User: What surface does this nanobody cover on its target, an actinomycete tectonin domain-containing protein?

Target: MAHWKKISGGLSGISVGSRSNVWGINPAGSIYRFTNDDATPWHNVPGTATDISAAADGTVWAVNASHEIFRYTGDQP

Starting nanobody: EVQLVESGGGLVQAGESLRLSCAASGSISSAWMVGWYRQPPGKQREGVAAIFEDGDINYAESVKGRFAISKANAKNTVYLQMNSLRPEDTAVYYCKVDLGRSSYWGQGTQVTVSS

Folding the sequences together gives this model.
């Protein structure tokens, strides 16, 4: 489509905080962060989630199937 | 746990070809992604080529038109055909399989391209 570019992969959820803070989860609950690399657009982040949310300031929060709550700490300035 | 073993690396001259193989110890037919990465000397590991579960195939711009990724599900094997090799393709090449719920890396195979 002229206004959309397909990004390879397969996700059941996506959240965008900024151009550099794009995250997704797949149907199995695996967590991915967008890399901007053409060959490998998604980086697998350890852990599982049923929902994930990213903010413009780089903050990311997730919940898992056991209803546990997590905040991502690996992308600190 | 799935184990991945790369093979096919070696020393070649610029302009020559190599075919890398990655044999998986388990099924890759429904993998979320299978792919090849490389780590050039003194540099970070970078993505080279990948096949996704929907059939999409991606390449790094630097290898597009020269490299071709494929997989043989019946053999649980991922291939990388590398044509028109250049000295800058010199790197340790790694296979990765992401099954969706878990992912695995091979130990790597050295490719050295001399001018």
């Amino acid at each position: 489509m002229a206004h959309w570019k397909k990004i390879s992969g397969g996700l059941s959820g996506i959240s965008v905080g900024s151009r550099s803070n794009v995250w997704g989860i797949n149907p199995a609950g695996s967590i991915y962060r967008f890399t901007n690399d053409d060959a490998t657009p998604w980086h697998n982040v350890p852990g599982t989630a049923t929902d994930i949310s990213a903010a413009a300031d780089g903050t990311v929060w997730a919940v898992n199937a056991s209803h546990e709550i997590f905040r991502y700490t690996g992308d600190q300035p | 746990e799935v184990q991945l073993v790369e093979s096919g690396g070696g020393l070649v001259q610029a302009g020559e070809s190599l075919r890398l193989s990655c044999a998986a110890s388990g099924s890759i037919s429904s993998a979320w992604m299978v792919g090849w990465y490389r780590q050039p000397p003194g540099k970070q590991r970078e993505g080279v080529a990948a096949i996704f579960e929907d059939g999409d195939i991606n390449y790094a711009e630097s290898v597009k038109g020269r490299f071709a990724i494929s997989k043989a599900n019946a053999k649980n094997t991922v291939y990388l055909q590398m044509n028109s090799l250049r000295p800058e393709d010199t790197a340790v090449y790694y296979c990765k399989v992401d099954l969706g719920r878990s992912s695995y890396w091979g130990q790597g195979t050295q490719v050295t391209v001399s001018s």

Advisor: It covers the target's Lys6 to Leu11 loop, its Asp38 to Pro41 loop, and strands bearing Asn26, Ser30, Tyr32, Trp42 and Asn44. Numbering is sequential along each chain, not an antibody scheme. The structures and binding effects, however believable, are computed rather than measured.

User: Each step changes the binder, building on the best design so far. Is phenylalanine in place of Trp32, with aspartate in place of Ser103, harmful or helpful?

Advisor: Very harmful, the predictions say. Trp32, in CDR1, rests against the target's Gly9, Gly10, Tyr32 and Trp42 and hydrogen-bonds to Gly10's backbone. Phenylalanine, smaller and lacking a ring NH, loses Gly10, and the binder shifts. Position 103, in CDR3, only grazes the target's Asn44 either way.

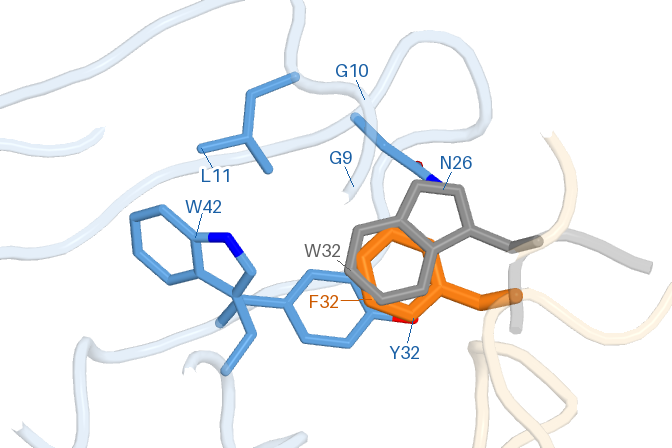
Phenylalanine in place of Trp32 near the target's Gly10 and Trp42, with the old side chain gray, the new orange and the target blue. Dashes in these pictures mark polar contacts in a single prediction; the text goes by what most predictions agree on, which may be fewer bonds.

User: Is binding worse with glutamate in place of Asp54 and threonine in place of Asp56?

Advisor: No, it's predicted to be better, and both changes are kept. These CDR2 aspartates give up their salt bridges to the target's Lys6. Glu54 instead lies against the target's Gly9, bonding to its backbone, while Thr56 retains a hydrogen bond to Ser8. Separating two nearby negative charges may help.

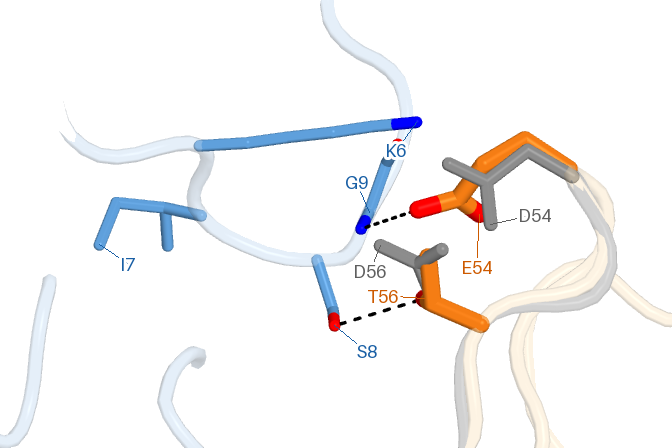
Glutamate in place of Asp54 and threonine in place of Asp56, near the target's Lys6, Ser8 and Gly9.

User: True or false: phenylalanine in place of Trp32, with alanine in place of Glu54, would outperform the best design so far.

Advisor: False, it's expected to fall far behind. No reliable bound arrangement emerges. Both side chains lose their ability to hydrogen-bond to the target's glycine backbone, a plausible cause.

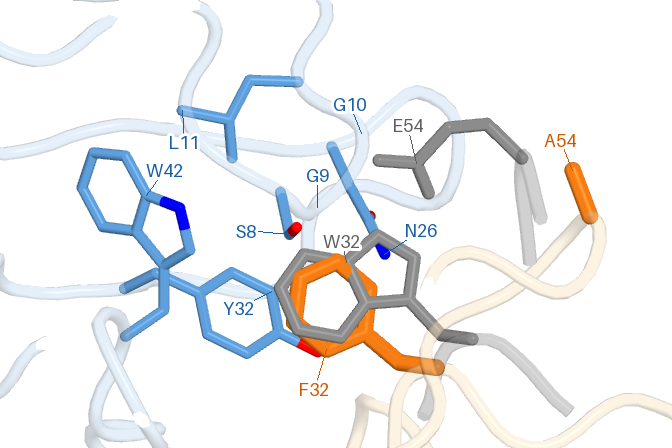
Phenylalanine in place of Trp32 and alanine in place of Glu54, near the target's Gly9 and Gly10.

User: What would you anticipate from aspartate in place of Tyr59 and threonine in place of Ser103?

Advisor: A steep decline in predicted binding. Position 59, in CDR2, scarcely reaches the target before or after, and Thr103 even gains a hydrogen bond to the target's Asn44. The contacts don't explain this result.

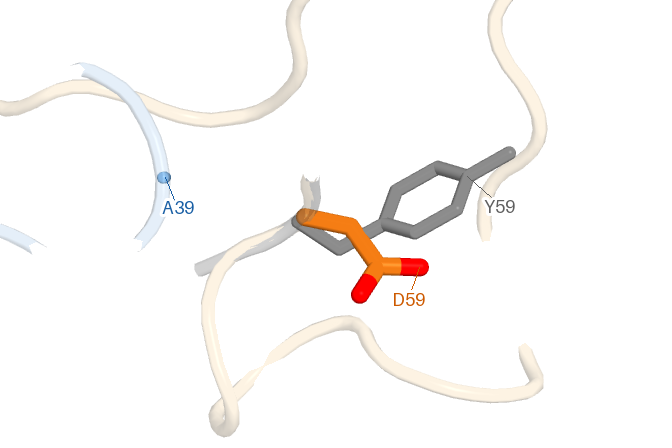
Aspartate in place of Tyr59, near the target's Ala39.

User: Assess whether phenylalanine in place of Trp32, with leucine in place of Asp98, damages binding.

Advisor: It does; predicted binding suffers badly, and the docking is uncertain. Asp98, in CDR3, touches and hydrogen-bonds to the target's Tyr32. Leucine cannot accept that bond, though the missing tryptophan may matter as much.

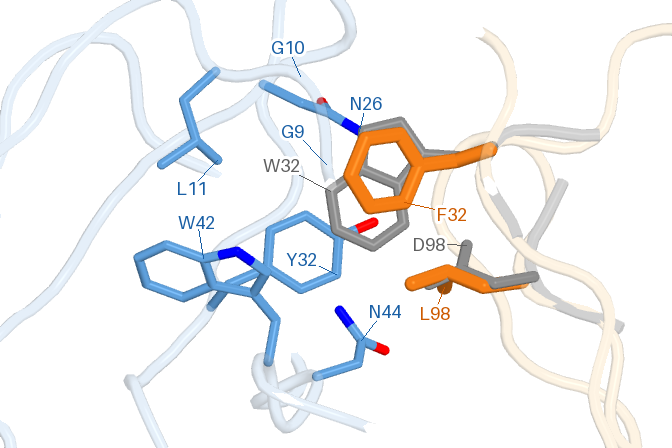
Phenylalanine in place of Trp32 and leucine in place of Asp98, overlaid on the earlier pose near the target's Tyr32.

User: Predict the consequence of serine in place of Asn58 and asparagine in place of Ser103.

Advisor: Probably much weaker engagement, with no dependable model of the complex. Asn58, in CDR2, links two target loops, bonding to Ser8 and the Asp38 backbone while touching Ala39. Serine may be too short to span them.

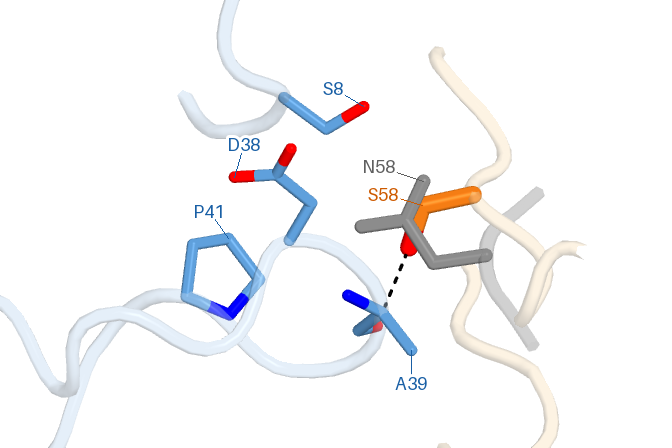
Serine in place of Asn58, near the target's Ser8, Asp38 and Ala39.

User: Is asparagine in place of both Glu54 and Asp98 harmful or helpful?

Advisor: Very harmful, apparently: the prediction finds no convincing fit. Asparagine can still hydrogen-bond, so charge or geometry may matter beside the target's Gly9 or Tyr32.

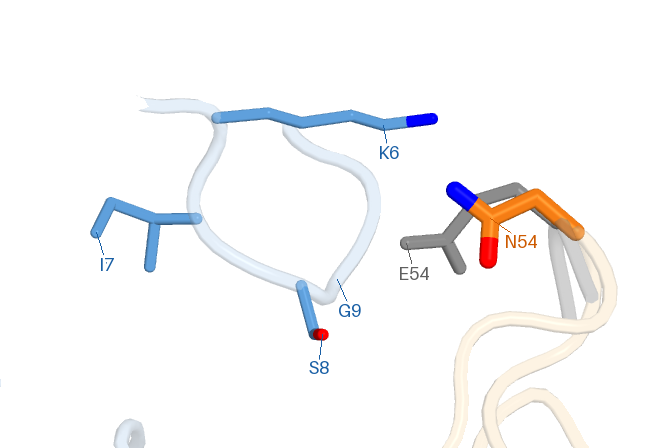
Asparagine in place of Glu54, overlaid on the earlier pose near the target's Lys6 and Gly9.

User: Is binding worse with glycine in place of Ala50 and proline in place of Asn58?

Advisor: Yes, far worse in the prediction. Position 50, in CDR2, loses its faint contact with the target's Ala39 and Thr40. Pro58 sits against the target's Ser8 and Ala39 but makes neither of asparagine's hydrogen bonds, suggesting that contact alone is insufficient.

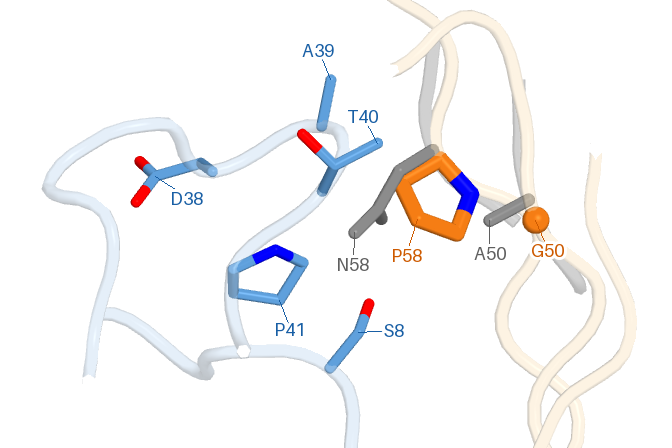
Glycine in place of Ala50 and proline in place of Asn58, near the target's Ser8, Ala39 and Thr40.

User: True or false: aspartate in place of Thr56, with valine in place of Asp98, would bind better.

Advisor: False, it's expected to underperform severely, and its placement is unclear. Asp56 bonds to the target's Ser8 in the starting design, so suspicion leans toward valine, which cannot bond to the target's Tyr32.

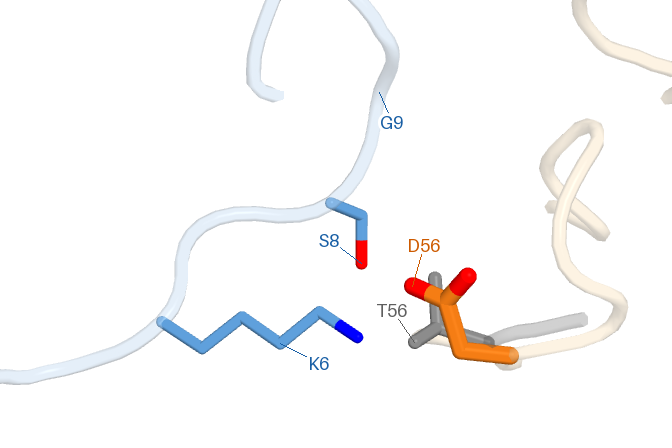
Aspartate in place of Thr56, overlaid on the earlier pose near the target's Lys6 and Ser8.

User: What would you anticipate from leucine in place of Trp32 and methionine in place of Tyr59?

Advisor: A large predicted decline, without a trustworthy complex. Leucine lacks the broad ring that covers the target's glycines and aromatics, though the change at peripheral Tyr59 could contribute.

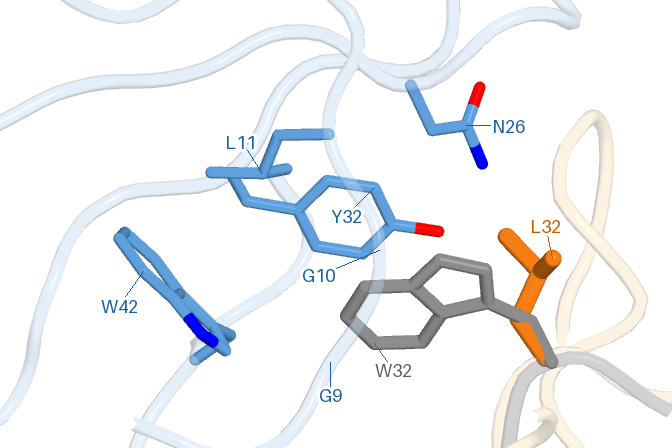
Leucine in place of Trp32, overlaid on the earlier pose near the target's Gly10 and Trp42.

User: Assess whether tryptophan in place of Asn58, with histidine in place of Ser103, damages binding.

Advisor: It does, heavily, in a prediction that settles on no clear arrangement. Tryptophan may be too bulky between the target's Ser8 and Ala39; histidine's role near Asn44 is unresolved.

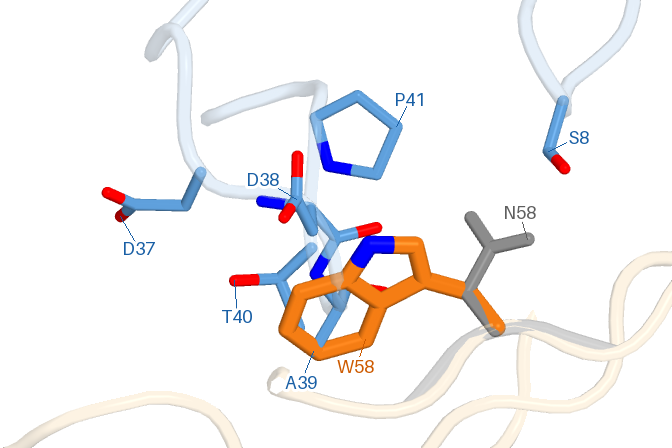
Tryptophan in place of Asn58, overlaid on the earlier pose near the target's Ser8 and Ala39.

User: Predict the consequence of glutamine in place of Trp32 and tyrosine in place of Asn58.

Advisor: Probably far weaker engagement, with the docking in doubt. Glutamine offers a hydrogen-bond donor but no aromatic face for the target's Trp42, while tyrosine removes the compact amide linking two target loops.

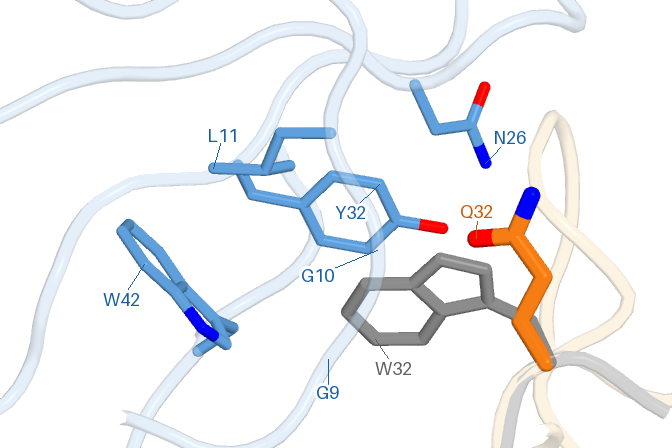
Glutamine in place of Trp32, overlaid on the earlier pose near the target's Gly10 and Trp42.

User: Is leucine in place of Thr56, with tyrosine in place of Gly100, harmful or helpful?

Advisor: Very harmful, by prediction, leaving no credible fit. Leucine has no hydroxyl for the target's Ser8. Gly100, in CDR3, bonds through its backbone to the target's Asn26 and Ser30, a close approach that a ring might obstruct.

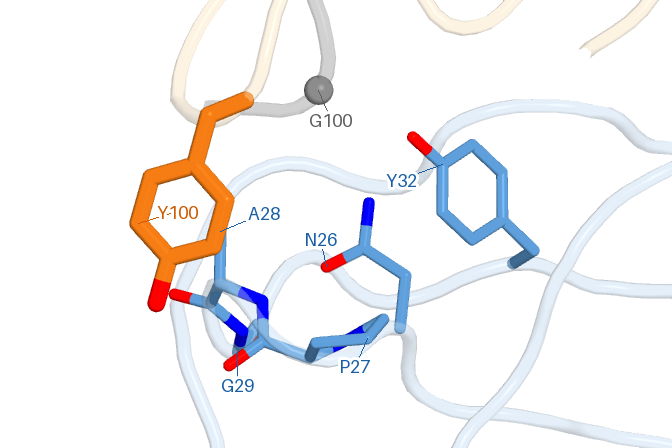
Tyrosine in place of Gly100, overlaid on the earlier pose near the target's Asn26 and Ala28.

User: Is binding worse with asparagine in place of both Ala50 and Asp98?

Advisor: Yes, predicted to be much worse, with no secure placement. Asn50 may crowd the target's Ala39 and Thr40, or the target's Tyr32 may favor a charged partner over neutral Asn98.

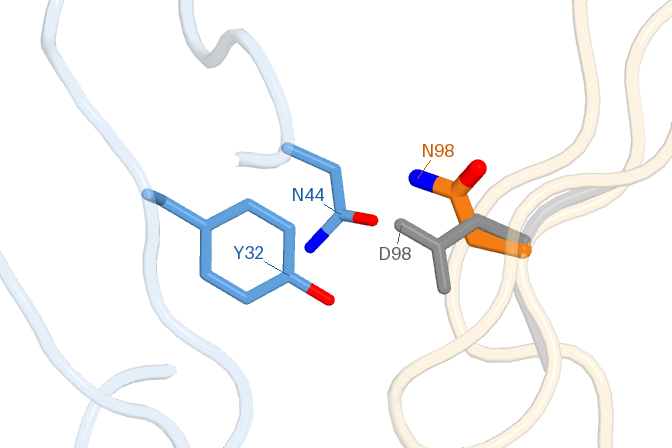
Asparagine in place of Asp98, overlaid on the earlier pose near the target's Tyr32 and Asn44.

User: True or false: tyrosine in place of Phe52, with aspartate in place of Glu54, would outperform the best design so far.

Advisor: True, according to the prediction, and both changes carry forward. Tyr52, in CDR2, preserves the ring's contacts with the target's Ser8, Gly9 and Pro41. Asp54 trades Gly9 for a salt bridge to the target's Lys6, which may outweigh Asn58 losing its bond to the target's Asp38. Neither change can be credited alone.

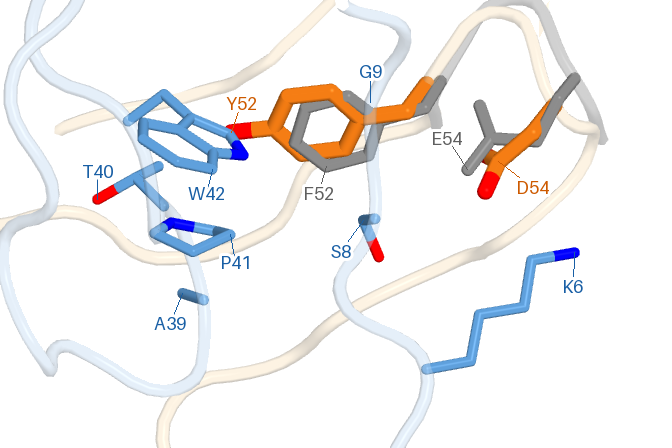
Tyrosine in place of Phe52 and aspartate in place of Glu54, near the target's Lys6, Gly9 and Pro41.

User: What would you anticipate from glutamine in place of Thr56 and tyrosine in place of Gly100?

Advisor: A sharp fall in predicted binding. The binder moves, and neither new residue holds a lasting contact, forfeiting bonds to the target's Ser8, Asn26 and Ser30. Crowding at position 100 could be responsible.

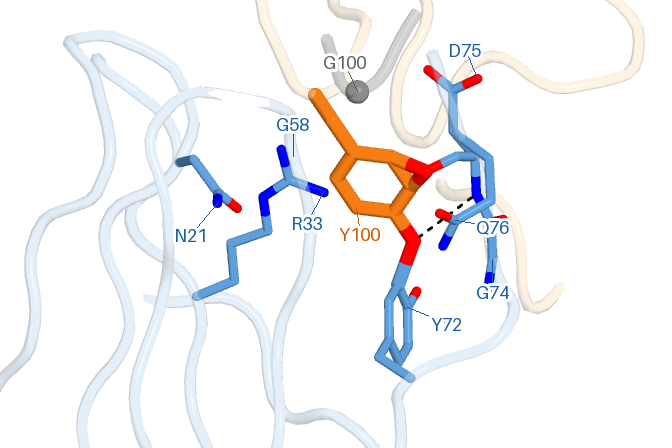
Tyrosine in place of Gly100, with the old binder overlaid on the new pose, near the target's Asn21, Arg33 and Tyr72.

User: Assess whether glutamine in place of Asp54, with histidine in place of Gly100, damages binding.

Advisor: It does; expected binding drops greatly, and no firm arrangement appears. Glutamine cannot form a salt bridge with the target's Lys6, and histidine may obstruct the approach to Asn26 and Ser30.

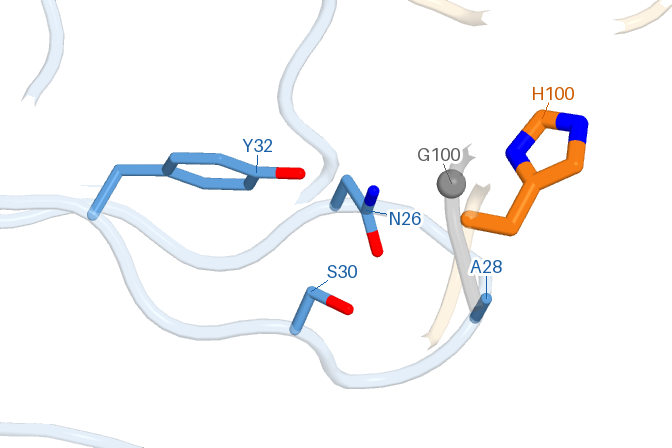
Histidine in place of Gly100, overlaid on the earlier pose near the target's Asn26 and Ser30.

User: Which design is best overall?

Advisor: The one with tyrosine in place of Phe52 and threonine in place of Asp56, position 54 having returned to aspartate. It has a confidently modelled interface and better predicted binding than the start.

Final nanobody: EVQLVESGGGLVQAGESLRLSCAASGSISSAWMVGWYRQPPGKQREGVAAIYEDGTINYAESVKGRFAISKANAKNTVYLQMNSLRPEDTAVYYCKVDLGRSSYWGQGTQVTVSS

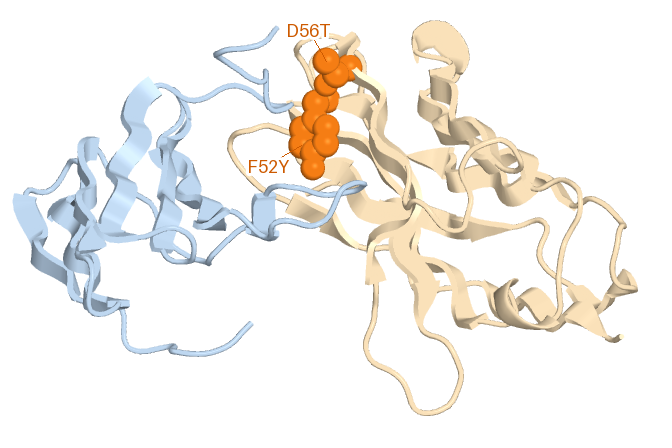
The final complex, with the target pale blue, the binder pale orange and the changed side chains as orange spheres.

User: What does this target want from a binder?

Advisor: The predictions favor tryptophan at binder position 32, covering the target's Gly9, Gly10, Tyr32 and Trp42. In CDR2 they favor an aromatic ring at 52 against the target's Pro41, an acid at 54 near Lys6, and compact polar Thr56 and Asn58 bonding to Ser8. In CDR3 they favor aspartate at 98 for the target's Tyr32 and glycine at 100 for Asn26 and Ser30.

They argue against shrinking Trp32, replacing Asn58, removing the charge at 54 or 98, and putting rings at 100. Changes at the peripheral positions 50, 59 and 103 bring no predicted gain either. Since every step pairs two changes, each single-position preference remains an inference.